# Editing a minibinder against a Streptomyces recombinase

The surface this binder covered lay mostly along two helices of a Streptomyces recombinase. It mixed the oily side chains of leucine, valine, methionine and phenylalanine with charged ones, including several arginines.

Target sequence: MLQVNPKMLPRLAEVEKNLALRRERAEEKQWLGEIEGIDMTLTFVRTKQADSARPACSHPPGWPVGD

Starting binder, 80 residues: SVYERAFLRILERALAKHSPHEMDRVVNSVIRIASSSPAKIPGALRAIIKVLPKAHQLEIGIILTEGYVRLLEKLDEYRS

Folding the sequences together gives this model.
């Protein structure tokens, strides 16, 4: 709904990159609780990245909601 | 839990003031609280974000997530 601040997109990408690196290390160390926490956080970040990639102005009115 | 309630109170104060200084305090408080139970941080963050006004959810969500990454970095250094 709200326009995303352009500076937030790079911050989201930086956070995702760091989380992915930390997830690989947690897998190597088998820190299962940390993996779970990282996965939940990655889901949040990736959802916001997808929201930020879809400007409201780009969607024509009347498009059907589909899968 | 007691940690989640303390965090929610700090976050509510920060939002009521709309102050960058209070946002930094929220991040630092999340890091301190989460040091005792890191696995519970993502669930707590999502619960807190859901009660926020939607206008603030993206920016605060990013700040909290960045704090979580910094916490993980510190834990990794401490554990090594």

All structures and outcomes here were computed, with effects on binding predicted from modelled interfaces rather than measured. Each mutant was built from the running best and compared with it. Edits always refer to the binder.

## 1. Tyr78His

Tyr78 sat near the end of the binder's fourth helix, with unknown contacts because the starting design could not be placed reliably. The mutant ranked better and became the running best. His78 made no consistent contact with the target, so the contacts did not explain the gain.

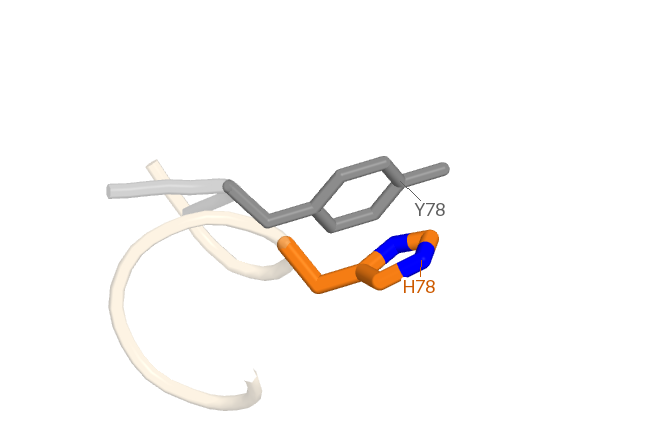
Tyr78His, with no target residue near enough to draw; close-ups show old side chains in gray, new ones in orange and target residues in blue. The close-ups each come from a single predicted structure, whose polar contacts are dashed; the text goes by what most predictions agree on, which may be fewer bonds.

## 2. Pro42Met, Lys50Arg and Ala55Pro

In the binder's third helix, Pro42 touched target Gly37 and Lys50 had no regular partner, while Ala55, in the following loop, met target Leu2. Together the edits were predicted to be severely damaging. No dependable complex emerged, and no single edit could be blamed.

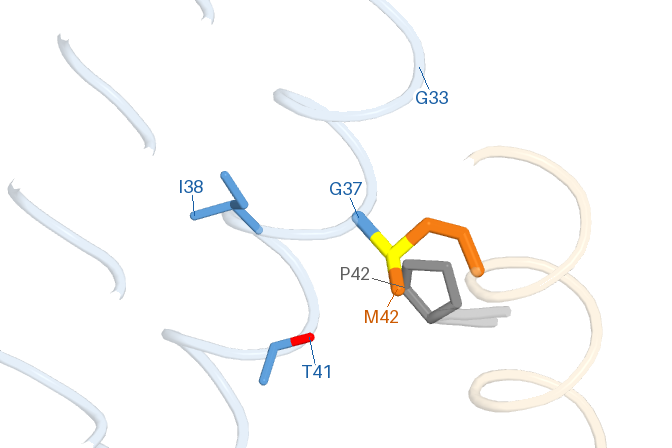
Pro42Met beside target Gly33, Gly37, Ile38 and Thr41.

## 3. Glu66Asp

Glu66, midway along the fourth helix, formed a salt bridge with target Arg11 and leaned on Val15. Predicted affinity fell sharply, and the binder's position became uncertain. Aspartate keeps the charge but is one carbon shorter, so reach probably mattered, though its weaker preference for helices may have contributed.

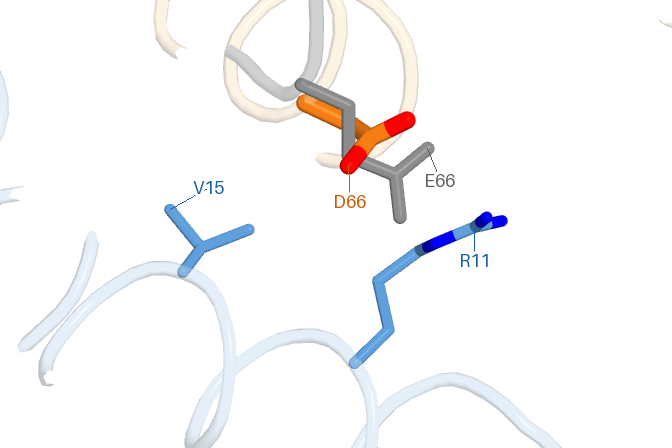
Glu66Asp with target Arg11 and Val15.

## 4. Pro42Tyr, Thr65Gln and Glu66Tyr

Pro42 lay against target Gly37, Thr65 against Val15 and Thr41, and Glu66 against Arg11 and Val15. This mutant ranked far worse, with no trustworthy placement. Losing the salt bridge was one plausible cause, but the edits could not be separated.

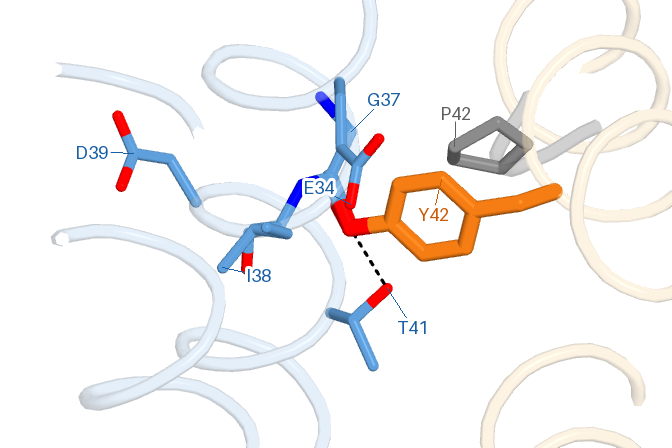
Pro42Tyr near target Glu34, Gly37, Ile38 and Thr41.

## 5. His21Glu, His56Glu and Val69Ile

His21, in the second helix, and His56, in a loop, had no lasting target contacts. Val69, in the fourth helix, touched target Asn18 and Leu19. The modelled interaction got much stronger, and all three edits entered the running best.

Ile69 additionally reached target Val15, while neither glutamate engaged the target. The binder shifted, bringing its Ile49 onto target Gly37 and Met40 and its Leu52 onto Thr41. Fuller hydrophobic packing by isoleucine was a plausible explanation, though it was never tested alone.

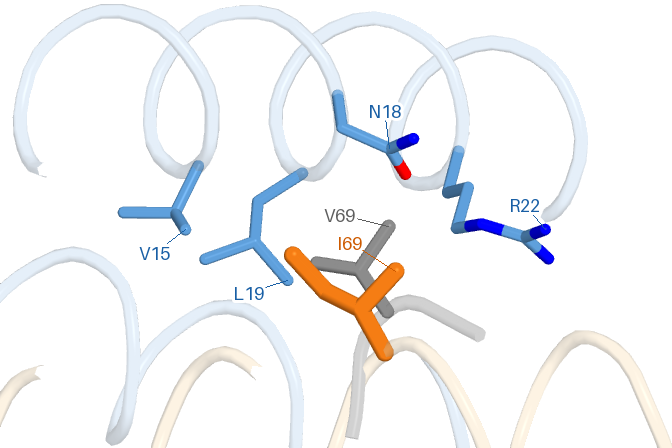
Val69Ile among target Val15, Asn18, Leu19 and Arg22.

## 6. Leu52Phe

Leu52, in the third helix, rested on target Thr41 and Phe44. The edit was predicted to be strongly deleterious. Phe52 found no stable partner, and binder Ile49 lost target Gly37, suggesting that the rigid ring did not fit where leucine had.

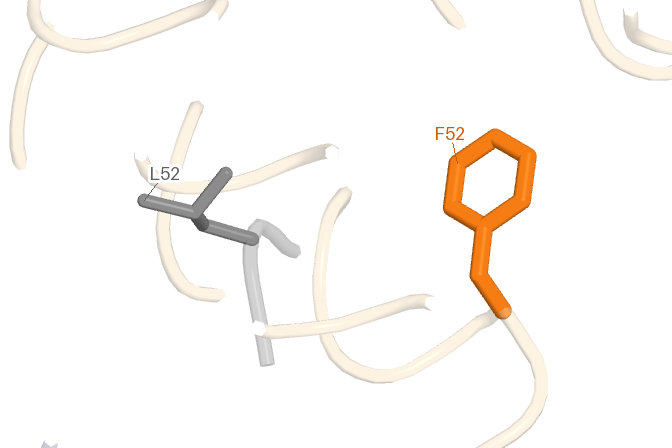
Leu52Phe, with the old binder laid onto the new pose and no target residue close enough to draw.

## 7. Glu59Tyr

Early in the fourth helix, Glu59 touched target Met8 and paired with Arg11. The change was predicted to be neutral, and the running best stayed as it was. Tyr59 kept the Met8 contact without the salt bridge, so this charge pair appeared dispensable.

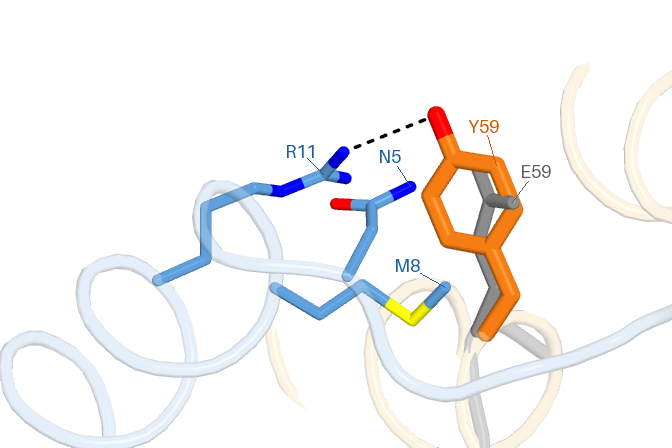
Glu59Tyr with target Asn5, Met8 and Arg11.

## 8. Ile62Leu and Tyr68His

Both sat in the fourth helix, Ile62 against target Met8, Arg11 and Leu12, and Tyr68 against Gly37. The mutant ranked worse. Leu62 added target Val15 and His68 hydrogen-bonded to Thr41, but the binder moved, and its Ile49 and Leu52 lost contacts around Gly37, Met40 and Thr41. That rearrangement may have outweighed the additions.

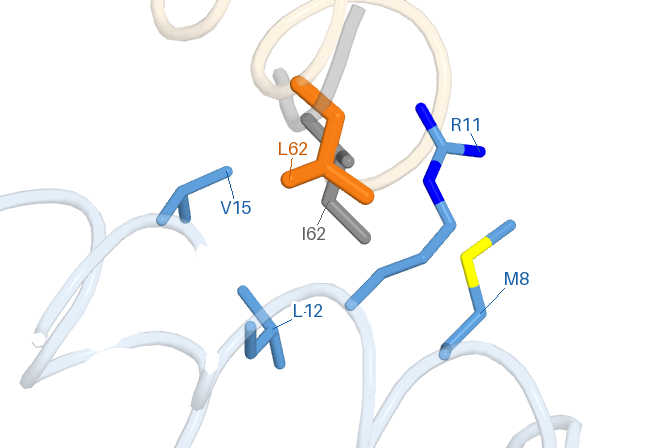
Ile62Leu with target Met8, Arg11, Leu12 and Val15.

## 9. Tyr68Phe

Tyr68 lay over target Gly37, where the absence of a side chain leaves room for a ring. Predicted affinity fell. Phe68 kept that contact and added target Leu19, Ile38 and Thr41, so the packing did not account for the loss. The missing hydroxyl presumably had a role.

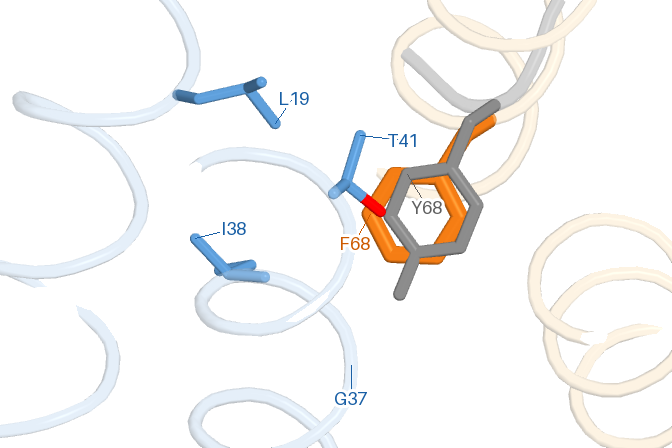
Tyr68Phe among target Leu19, Gly37, Ile38 and Thr41.

## 10. Gly61Phe, Thr65Ala and Asp76Glu

Along the fourth helix, Gly61 grazed target Phe44, Thr65 touched Val15 and Thr41, and Asp76 formed salt bridges with Arg22 and Arg25. The modelled interaction got much weaker.

Phe61 reached target Leu12, Thr41, Phe44 and Val45, Ala65 only brushed its neighbours, and Glu76 kept its bridges while adding Trp31. The binder shifted and again lost contacts from Ile49 and Leu52, perhaps because bulk at position 61 pushed the third helix aside.

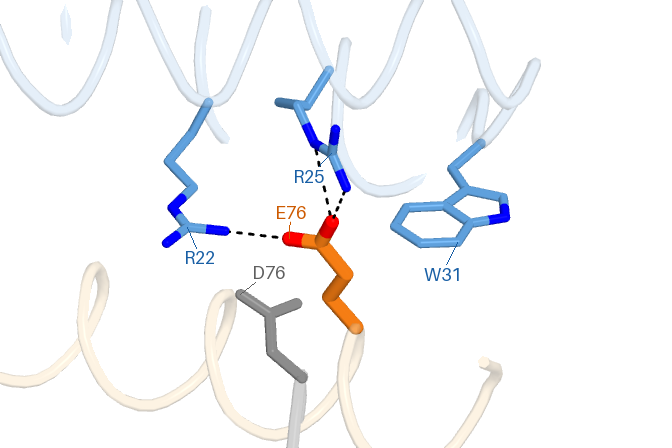
Asp76Glu with target Arg22, Arg25 and Trp31.

## 11. Glu73His

Glu73, late in the fourth helix, only skimmed target Asn18 and Arg22. The edit was predicted to be highly damaging. His73 stayed loosely beside Arg22, but the binder moved and shed contacts from Ile49 and Leu52. A negative charge near the target's arginines may have mattered more than the light contact suggested.

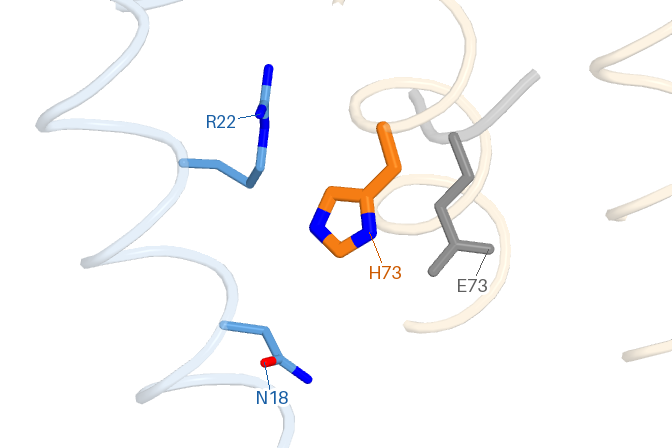
Glu73His next to target Asn18 and Arg22.

## 12. Thr65Phe and Arg79Lys

Thr65 touched target Val15 and Thr41. Arg79, near the binder's end, met target Trp31 and paired with Glu34, but also sat near the positive Arg25. Predicted affinity rose, and both edits joined the running best.

Phe65 spanned the target's two helices, touching Leu12, Val15, Thr41, Phe44, Val45 and Lys48. Lys79 kept Trp31 and Glu34 without the close approach to Arg25, and the backbone of binder Ala55 hydrogen-bonded to target Lys48. Better burial and less repulsion could both have helped.

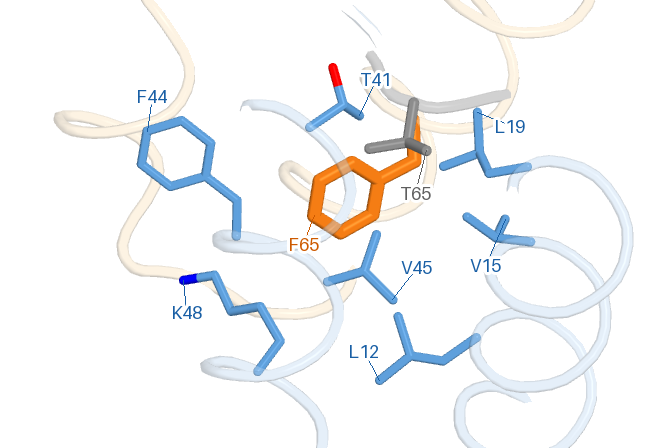
Thr65Phe among target Leu12, Val15, Leu19, Thr41, Phe44, Val45 and Lys48.

## 13. Phe65Glu

Phe65 occupied the largely hydrophobic patch around target Leu12, Val15, Phe44 and Val45. This mutant ranked far worse and could not be placed with confidence. Glutamate probably gave up the ring's packing while putting a charge where it was costly to bury.

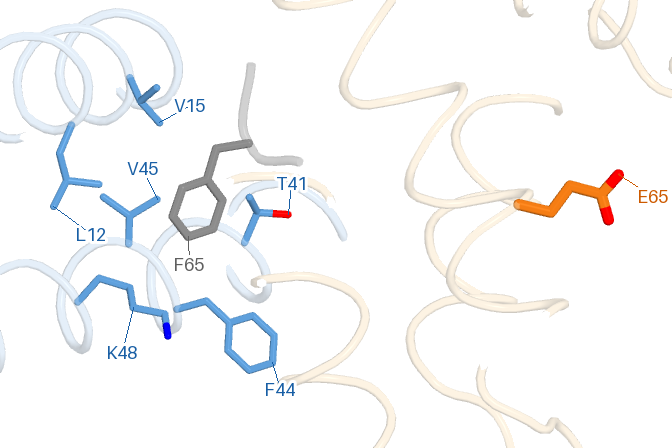
Phe65Glu laid onto the earlier design's pose, with target Leu12, Val15, Phe44 and Val45.

## 14. Glu59Met, Tyr68Glu and Asp76Arg

Glu59 touched target Met8. Tyr68 now hydrogen-bonded to the backbone of target Gly37 and also met Thr41, while Asp76 paired with Arg22 and Arg25. The combination was predicted to be very deleterious, leaving no reliable binding arrangement. Removing the ring and setting arginine against arginines were both likely liabilities.

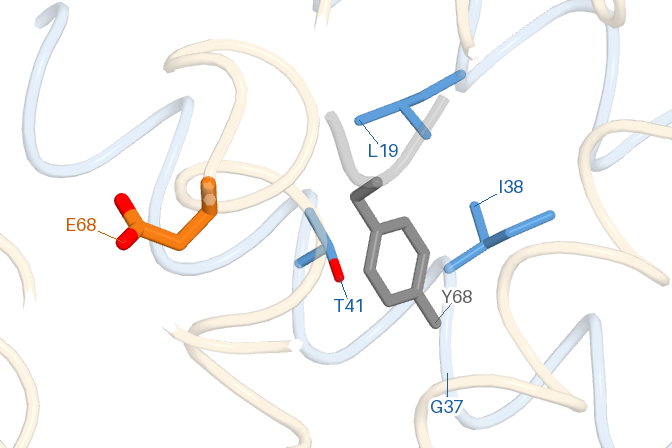
Tyr68Glu laid onto the earlier design's pose, with target Leu19, Gly37, Ile38 and Thr41.

## 15. Leu58Val

Near the start of the fourth helix, Leu58 contacted target Val4, Met8 and Lys48. Predicted affinity dropped steeply. Val58 retained only Lys48, and the third helix's contacts rearranged. Valine was apparently too short to reach the hydrophobic partners.

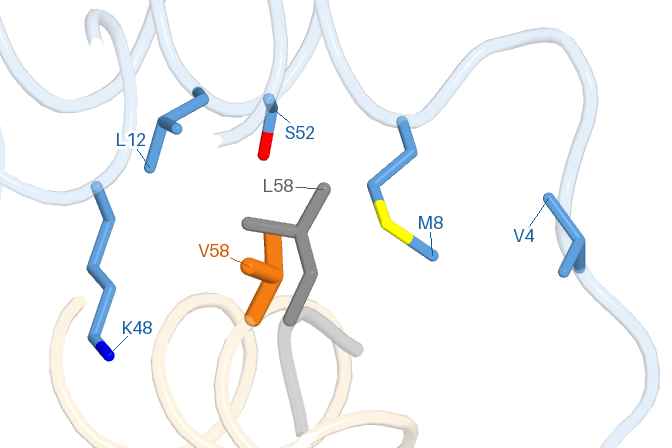
Leu58Val with target Val4, Met8, Leu12 and Lys48.

## 16. Phe65Tyr

Phe65 lay between the target's helices, reaching from Leu12 and Val15 across to Thr41, Phe44, Val45 and Lys48. The edit was predicted to be tolerated, with no clear gain, and was not kept. Tyr65 lost Thr41 and Lys48 but held the hydrophobic partners, which suggested that the ring mattered most.

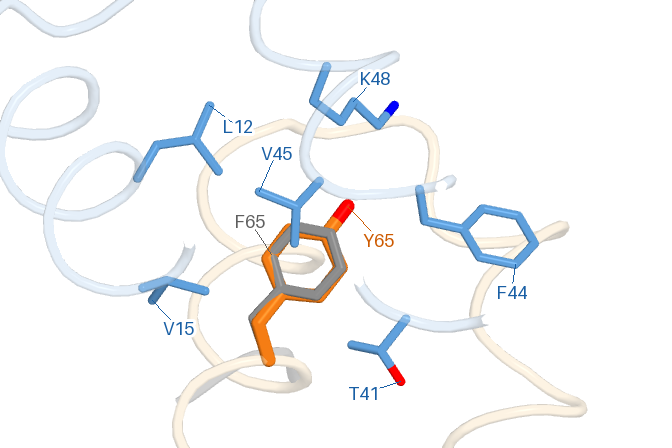
Phe65Tyr among target Leu12, Val15, Thr41, Phe44, Val45 and Lys48.

## 17. Glu59Phe and Glu73Arg

Glu59 rested on target Met8, and Glu73 brushed Arg22. The mutant ranked far worse, with no settled position on the target. Since tyrosine had been tolerated at position 59, repulsion between binder Arg73 and target Arg22 was the likelier cause, although neither edit was isolated.

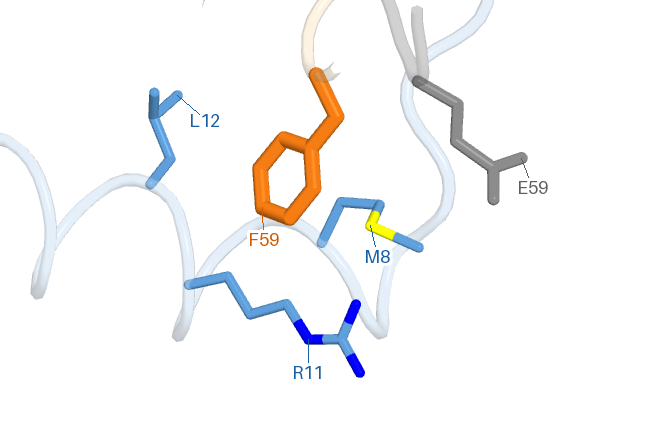
Glu59Phe near target Met8, Arg11 and Leu12.

## What this target wants

The best design overall was mutant 12, carrying His21Glu, His56Glu, Thr65Phe, Val69Ile, Tyr78His and Arg79Lys. It ranked far better than the start, and its interface was predicted with confidence.

Final sequence: SVYERAFLRILERALAKHSPEEMDRVVNSVIRIASSSPAKIPGALRAIIKVLPKAEQLEIGIILFEGYIRLLEKLDEHKS

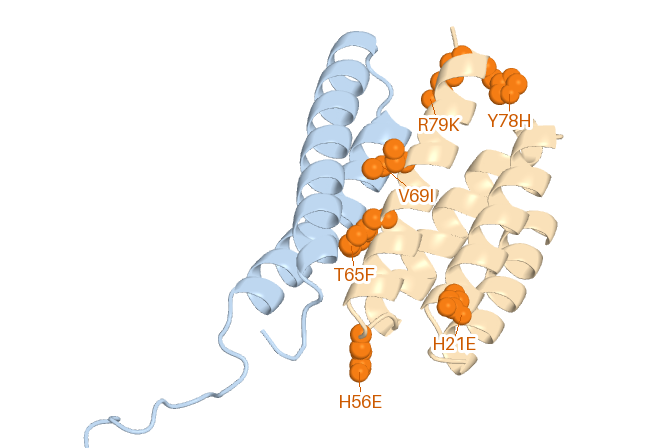
The final complex, with the target in pale blue, the binder in pale orange and side chains that differ from the start as orange spheres.

The predictions favored a hydrophobic stripe along the binder's fourth helix: leucine at 58 to reach target Val4 and Met8, isoleucine at 62 and 69, and phenylalanine or tyrosine at 65 between the target's helices. Tyrosine was preferred at 68, where it could hydrogen-bond to the backbone of target Gly37. From the third helix, Ile49 and Leu52 covered target Gly37, Met40 and Phe44.

Around that core, the favored designs matched the target's charges, with binder Glu66 facing Arg11, Glu73 near Arg22, Asp76 facing Arg22 and Arg25, and Lys79 facing Glu34. Position 59 was more forgiving.

The predictions argued against shortening residues 58 or 66, putting a ring at 52, burying a charge at 65 and, less directly, placing arginine opposite the target's arginines. Extra contacts at one position were generally not favored when they came with a shift that pulled Ile49 and Leu52 off their partners.